A glutamate sits on a helix beside an exposed beta strand in the target, a TnsA endonuclease N-terminal domain-containing protein from Endozoicomonas montiporae.

Target sequence, possibly a single domain: MGMHLATESPNEFNFAEFLEADSRVRGFISQPQTITYDLYQIGHQYTADFLVDFYIFKPTFYEIKPKGFEMSEEEEDKFYEIEKTFNDMDFNFILVTGDYIEKGLV

Starting minibinder, 86 residues: LRRLVQEVVDLVEEFLAKAPDPNIEFSYRPREATDPDTGEPLIVLTLDINGVEGVWKIYEGDDARDVFDSMVERGLNEEKFLRTLQ

Structure prediction before any mutation:
């Protein structure tokens, strides 16, 4: 029922708990708005894992990856375009691994 | 603190009632918690609007309108909420 709706992995679950505990976070949304981005001149859809509302920072979209995640060249290109798309809409975008959570604070 | 949460929920329901889409499904779940940094009590309010789940923190002394305004700006904004990129 409700236990299976909000997150797809243990890392996403742990990040949500981290957000709940972080006093700088006012609120957050799981599975926020889907966006369109272009990769190699082809349109794609992307939905981040979280949108986080901070008291003093820009709202930030987060993609959560497991510890030790390595990106292929295509994935690097993909997330570069995704970040650019969010930045163009005046949002931050951060990809976070389980062992580098502090890097999600931009 | 429970009255403040009800005020926030009332504002959300009023906002959703004015939306162009008359079939918005809304549910919420308050949970008592303690801020680990300050020790202050709070309510962690989970909202579900048409399957979109959000979590907001409400502290004693917060203004319900300010909390609601942040929800609108970040998650309930009509243009962003209705924008579909499917």
């Amino acid at each position: 029922m409700g236990m299976h709706l909000a997150t797809e992995s243990p890392n996403e679950f742990n990040f949500a708990e981290f957000l709940e505990a972080d006093s700088r976070v006012r609120g957050f949304i799981s599975q926020p708005q889907t966006i369109t981005y272009d990769l190699y001149q082809i349109g794609h859809q992307y939905t981040a894992d979280f949108l986080v509302d901070f008291y003093i920072f820009k709202p930030t979209f987060y993609e959560i990856k497991p510890k030790g995640f390595e990106m292929s060249e295509e994935e690097e290109d993909k997330f570069y375009e995704i970040e650019k798309t969010f930045n163009d809409m005046d949002f931050n975008f951060i990809l976070v691994t389980g062992d580098y959570i502090e890097k999600g604070l931009v | 603190l429970r009255r403040l949460v009800q005020e926030v929920v009332d504002l959300v329901e009023e906002f959703l009632a004015k939306a162009p889409d008359p079939n918005i499904e809304f549910s919420y779940r308050p949970r008592e918690a303690t801020d680990p940094d300050t020790g202050e009590p709070l309510i962690v309010l989970t909202l579900d609007i048409n399957g979109v789940e959000g979590v907001w923190k409400i502290y004693e002394g917060d203004d319900a309108r300010d909390v609601f305004d942040s929800m609108v700006e970040r998650g309930l904004n009509e243009e962003k909420f209705l924008r579909t990129l499917q």

That glutamate is target E20. The binder's third strand pairs with the backbone of target R26, F28 and S30, while its second helix reaches target D53. All structures and outcomes here come from computation, and none has been confirmed by experiment. Each trial mutates the baseline, the best design so far, and residues belong to the binder unless marked as the target's.

Trial 1. On the third strand, K57 hydrogen-bonds to the backbone of target L19, E20, D22 and V25, while loop residue Y59 grazes target Y55. What follows from K to I at position 57 and Y to H at position 59?

Prediction: The variant is expected to be a far weaker binder. It cannot be placed reliably, plausibly because isoleucine's side chain offers no hydrogen bonds to backbone carbonyls.

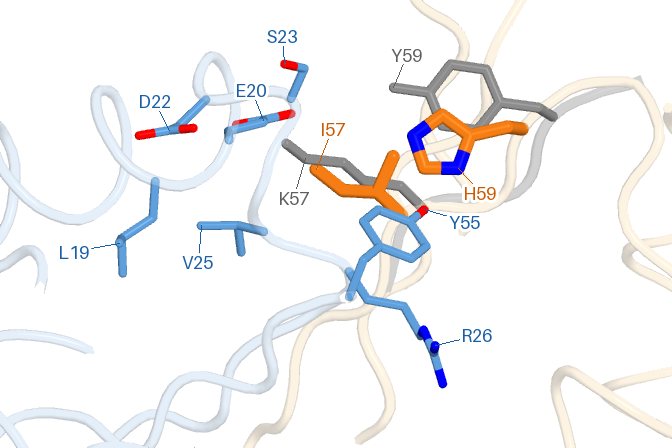
K to I at position 57 and Y to H at position 59, overlaid on the earlier pose, with old side chains gray, new ones orange and target residues, including E20 and Y55, blue. Each close-up shows one of several predicted models, with close polar atoms joined by dashes; the text goes by what most predictions agree on, which may be fewer bonds.

Trial 2. Loop residue D37 hydrogen-bonds to target S23, and strand residue V55 rests on target F28. How do D to S at position 37 and V to W at position 55 fare?

Prediction: Predicted affinity is lower. W55 keeps the strand pairing and spreads onto target L19, E20, V25 and G27, but S37 loses the hydrogen bond. That loss, or crowding near target E20, may be responsible.

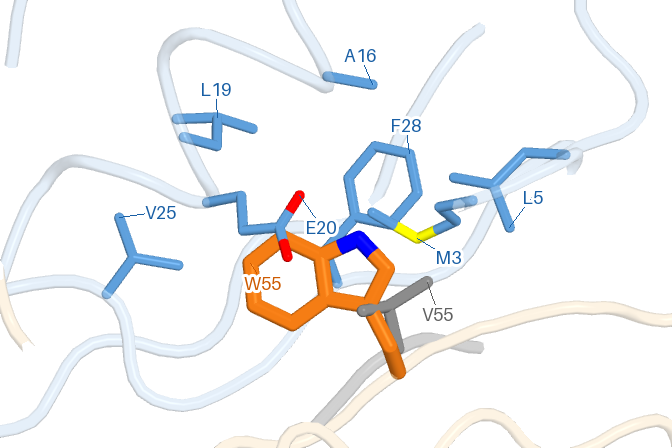
V to W at position 55, with target L19, E20 and F28.

Trial 3. In the third strand, G54 skims target F28 and I29, and V55 pairs with target F28. What comes of G to A at position 54 and V to S at position 55?

Prediction: This design is predicted to bind better and becomes the baseline. A54 sits against target I29, S55 preserves the pairing, and W56 gains contact with target F28. Alanine's methyl group probably adds useful nonpolar contact, though serine may contribute too.

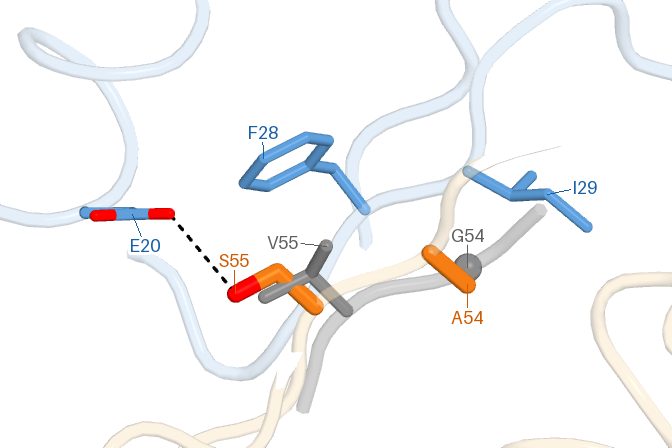
G to A at position 54 and V to S at position 55, with target F28 and I29.

Trial 4. In the loops, P36 lies against target S23 and K80 hydrogen-bonds to the backbone of target Q31 and P32. What about P to N at position 36 and K to T at position 80?

Prediction: Predicted affinity is much lower, and no dependable arrangement emerges. Losing proline's rigidity or lysine's reach could each matter.

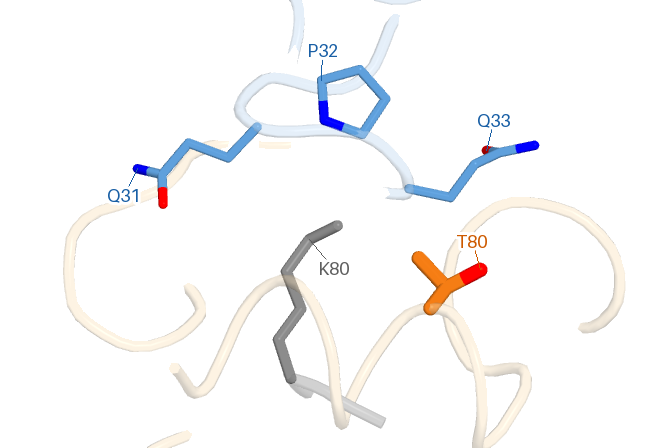
K to T at position 80, overlaid on the earlier pose near target Q31, P32 and Q33.

Trial 5. E53 pairs with target S30, and K57 bonds to the backbone of target E20, D22 and V25. What do E to K at position 53 and K to R at position 57 do?

Prediction: The pair outperforms in silico, and both mutations are carried forward. K53 forms a salt bridge with target E20, while R57 bonds to that residue's backbone and touches target S23. Replacing a negative charge with a positive one near the glutamate is a likely benefit.

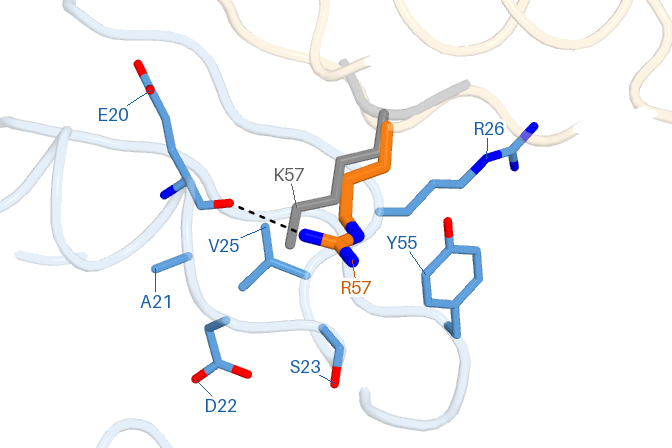
K to R at position 57, with target E20, S23 and R26.

Trial 6. D37 hydrogen-bonds to target S23, and loop residue L76 brushes target I29. How do D to K at position 37 and L to V at position 76 compare?

Prediction: The variant is predicted to bind worse. Both new side chains make only glancing contact, so the lost hydrogen bond is a possible cause.

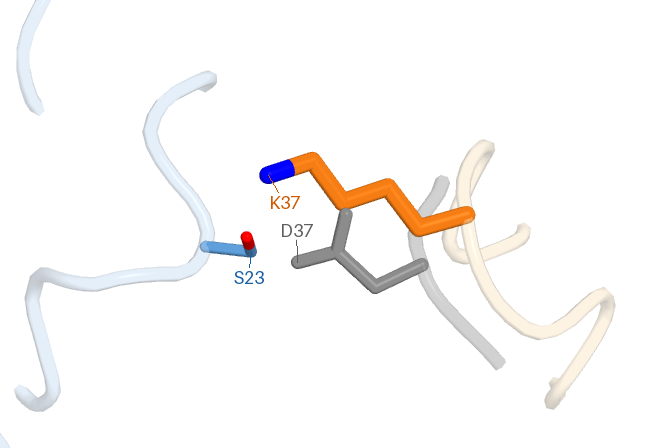
D to K at position 37, beside target S23.

Trial 7. S55 pairs with target F28, and L76 lies at the fringe of target I29. What happens with S to R at position 55 and L to A at position 76?

Prediction: A much weaker binder is expected. The binder shifts, R55 meets target E20 instead of pairing with target F28, and A76 makes no lasting contact. Together with the earlier tryptophan, this suggests that position 55 has little room for bulk.

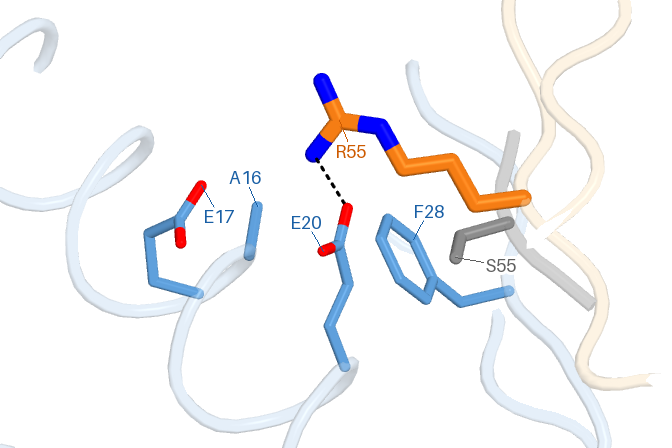
S to R at position 55, with target E20 and F28.

Trial 8. In the loop after the second helix, G75 grazes target I29 and E78 leans on target Q33. What results from G to I at position 75 and E to T at position 78?

Prediction: The design underperforms in silico. Neither new residue makes firm contact, V52 leaves target I29, and K80 loses its bond to target Q31. Beta-branched side chains may distort this loop.

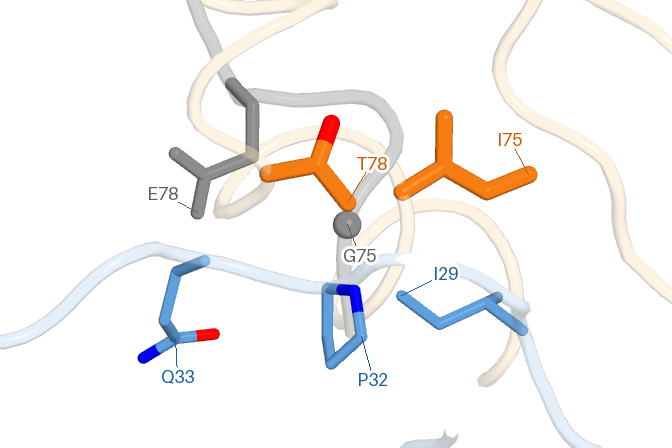
G to I at position 75 and E to T at position 78, with target I29 and Q33.

Trial 9. K53 forms a salt bridge with target E20, while G75 hardly reaches target I29. How do K to I at position 53 and G to M at position 75 fare?

Prediction: Predicted affinity is far lower. I53 keeps the strand pairing and touches target H4, and M75 meets target I29. These contacts apparently cannot make up for the missing salt bridge.

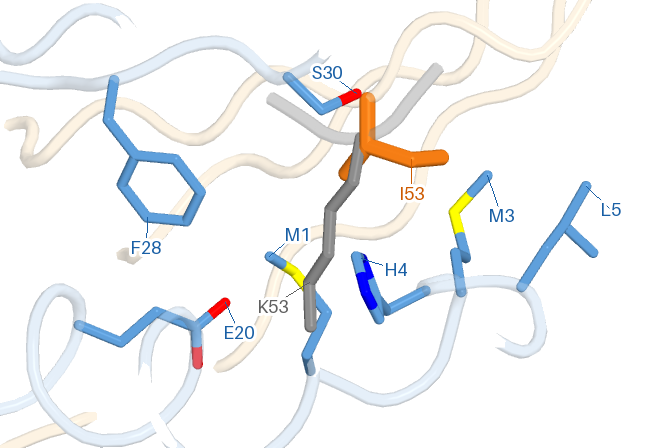
K to I at position 53, with target H4, E20 and S30.

Trial 10. R57 and K80 bond to the backbone of target E20 and Q31, respectively. What follows from R to K at position 57 and K to F at position 80?

Prediction: This is expected to be a weaker binder. K57 regains its original backbone bonds, but F80 only skims target Q31. Either the lost bond there or a preference for arginine at position 57 could explain it.

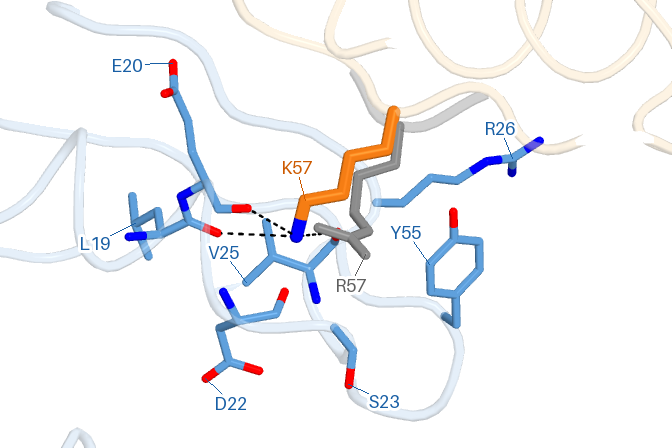
R to K at position 57, with target L19, E20, D22 and V25.

Trial 11. Strand residue W56 covers target R26, G27 and F28, and R57 bonds to the backbone of target E20. What about W to M at position 56 and R to M at position 57?

Prediction: The variant is predicted to bind far worse, and its placement is uncertain. Removing a broad ring and a charged hydrogen-bond donor together probably leaves the strand poorly anchored.

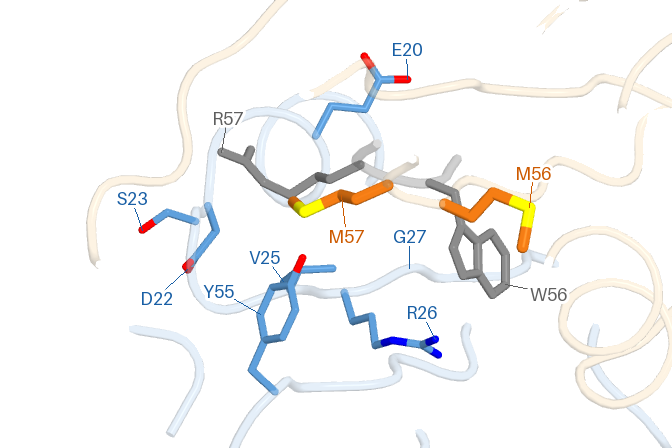
W to M at position 56 and R to M at position 57, with target E20, R26 and G27.

Trial 12. D37 bonds to target S23, and strand residue V52 contacts target I29 and Q31. What comes of D to L at position 37 and V to I at position 52?

Prediction: Predicted affinity is essentially unchanged, and the baseline stays. I52 keeps valine's contacts, while L37 loses the hydrogen bond. That bond seems dispensable, unless isoleucine compensates, which weakens it as an explanation for trials 2 and 6.

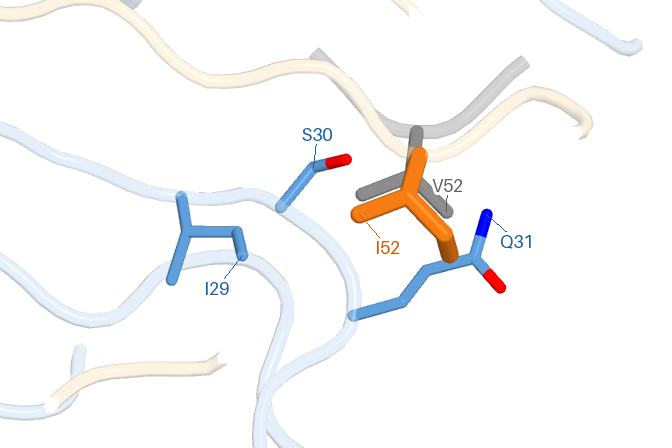
V to I at position 52, with target I29 and Q31.

Trial 13. First-strand R29 brushes target E20, while helix residue R74 lies against target L51 and P59 and forms a salt bridge with target D53. What do R to K at position 29 and R to Y at position 74 do?

Prediction: The pair underperforms in silico. K29 has no stable partner, and Y74 keeps the packing but trades the salt bridge for a hydrogen bond. Target D53 may prefer a charged neighbour.

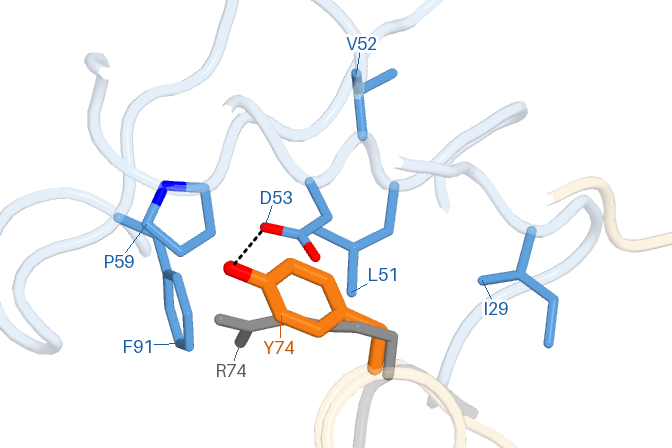
R to Y at position 74, with target L51, D53 and P59.

Trial 14. First-strand R31 forms a salt bridge with target E20, whose backbone accepts a bond from R57. What happens with R to M at position 31 and R to M at position 57?

Prediction: Predicted affinity is much lower. The binder shifts and M31 disengages, although M57 retains strand pairing and touches target E20 and F28. Neutral methionine presumably cannot replace either polar interaction.

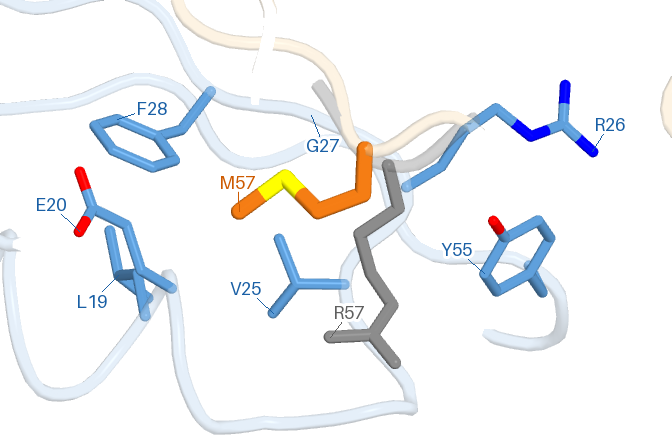
R to M at position 57, with target E20, R26 and F28.

Trial 15. K53 and R57 both engage target E20 while pairing with target S30 and R26, respectively. How do K to Y at position 53 and R to Y at position 57 compare?

Prediction: The design is predicted to bind far worse. It moves to another surface, with Y53 against target F69, M71 and L95, and Y57 against target D77 and Y80. The move suggests that uncharged rings suit the original site poorly.

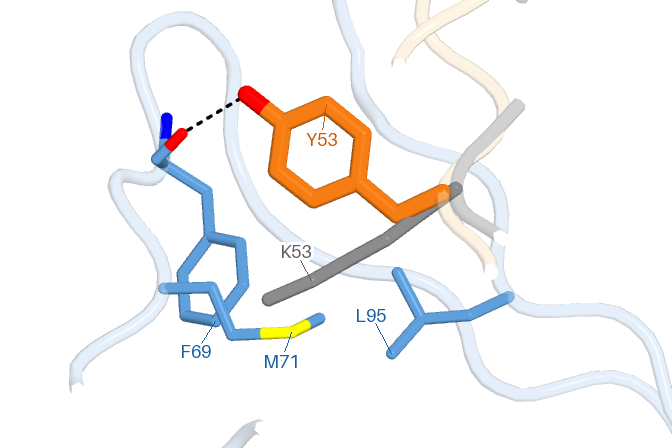
K to Y at position 53 near target F69, M71 and L95, with the old binder overlaid on the new pose.

Trial 16. V52 contacts target I29 and Q31, and W56 spans target R26 to F28. What results from V to N at position 52 and W to H at position 56?

Prediction: A far weaker binder is expected. In a shifted complex, N52 makes only faint contact, H56 retains just target R26, and R31 loses its salt bridge. The more polar replacements likely offer too little hydrophobic surface.

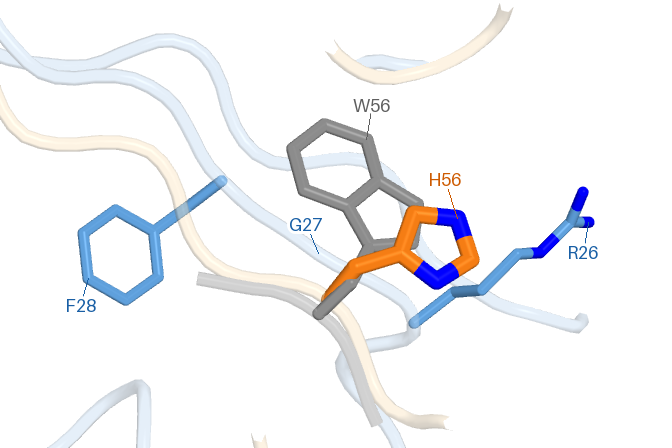
W to H at position 56, with target R26, G27 and F28.

Trial 17. Second-strand T46 grazes target E20, as G75 does target I29. What follows from T to N at position 46 and G to I at position 75?

Prediction: The variant underperforms heavily in silico. Contacts at these positions remain marginal and do not explain it. Elsewhere, packing is lost on target E20, I29 and D53, hinting at an indirect effect on the binder's shape.

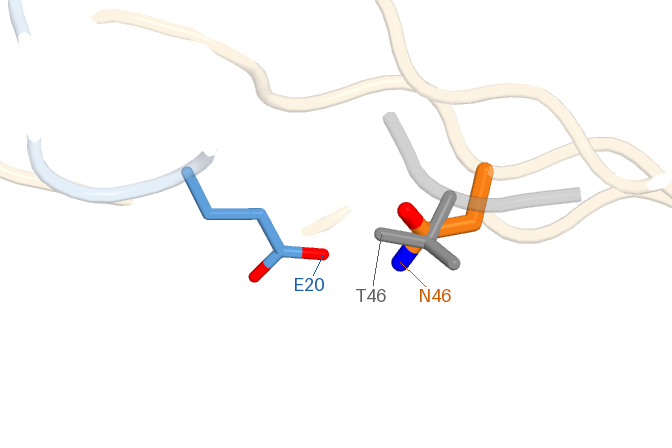
T to N at position 46, beside target E20.

Trial 18. K53 pairs its charge with target E20, and A54 rests on target I29. What about K to E at position 53 and A to G at position 54?

Prediction: Predicted affinity is far lower. Pairing with target S30 survives, but the salt bridge and alanine's packing disappear. Returning to these starting residues supports their replacement as part of the earlier gains, without separating the two.

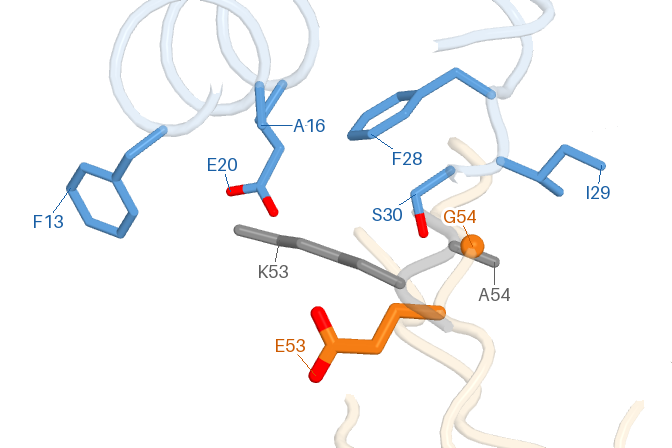
K to E at position 53 and A to G at position 54, with target E20, I29 and S30.

Trial 19. First-strand D35 skims target S23, and A54 touches target I29. How do D to N at position 35 and A to L at position 54 fare?

Prediction: This is expected to be a stronger binder and becomes the baseline. L54 lies against target I29, K53 gains contact with target F28, and N35 stays peripheral. Leucine's larger nonpolar surface is a plausible cause, though its effect is not isolated.

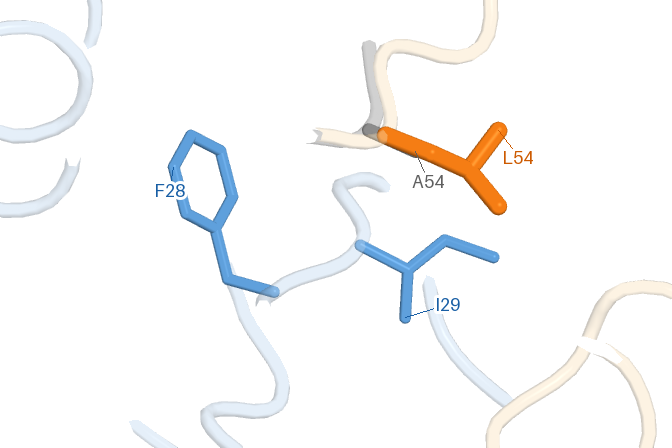
A to L at position 54, with target F28 and I29.

The best design combines the mutations of trials 3, 5 and 19. Its interface is modelled with confidence, and it is predicted to bind far better than the start.

Final sequence: LRRLVQEVVDLVEEFLAKAPDPNIEFSYRPREATNPDTGEPLIVLTLDINGVKLSWRIYEGDDARDVFDSMVERGLNEEKFLRTLQ

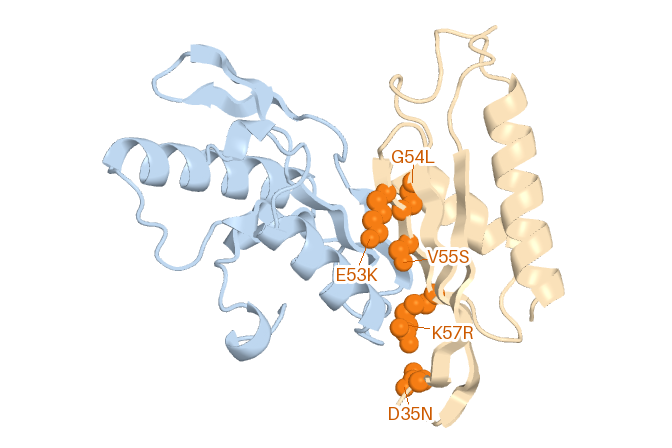
The final complex, with the target pale blue, the binder pale orange and side chains that differ from the start as orange spheres.

The predictions favor a binder strand paired with target R26, F28 and S30, with positive charge gathered around target E20. In the final model, R29, R31 and K53 form salt bridges with that glutamate, and R57 bonds to its backbone. Along the strand, the preferred side chains are valine or isoleucine at position 52 and leucine at 54 against target I29, a small residue such as serine at 55, and tryptophan at 56. At the edges, R74 complements target D53 and K80 reaches the backbone of target Q31.

Because the mutations come in pairs, each preference remains an inference. The predictions argue against removing positive charge near target E20 or D53, adding bulk at position 55, making positions 52 and 56 more polar, and replacing the loop glycine at position 75 with a large side chain.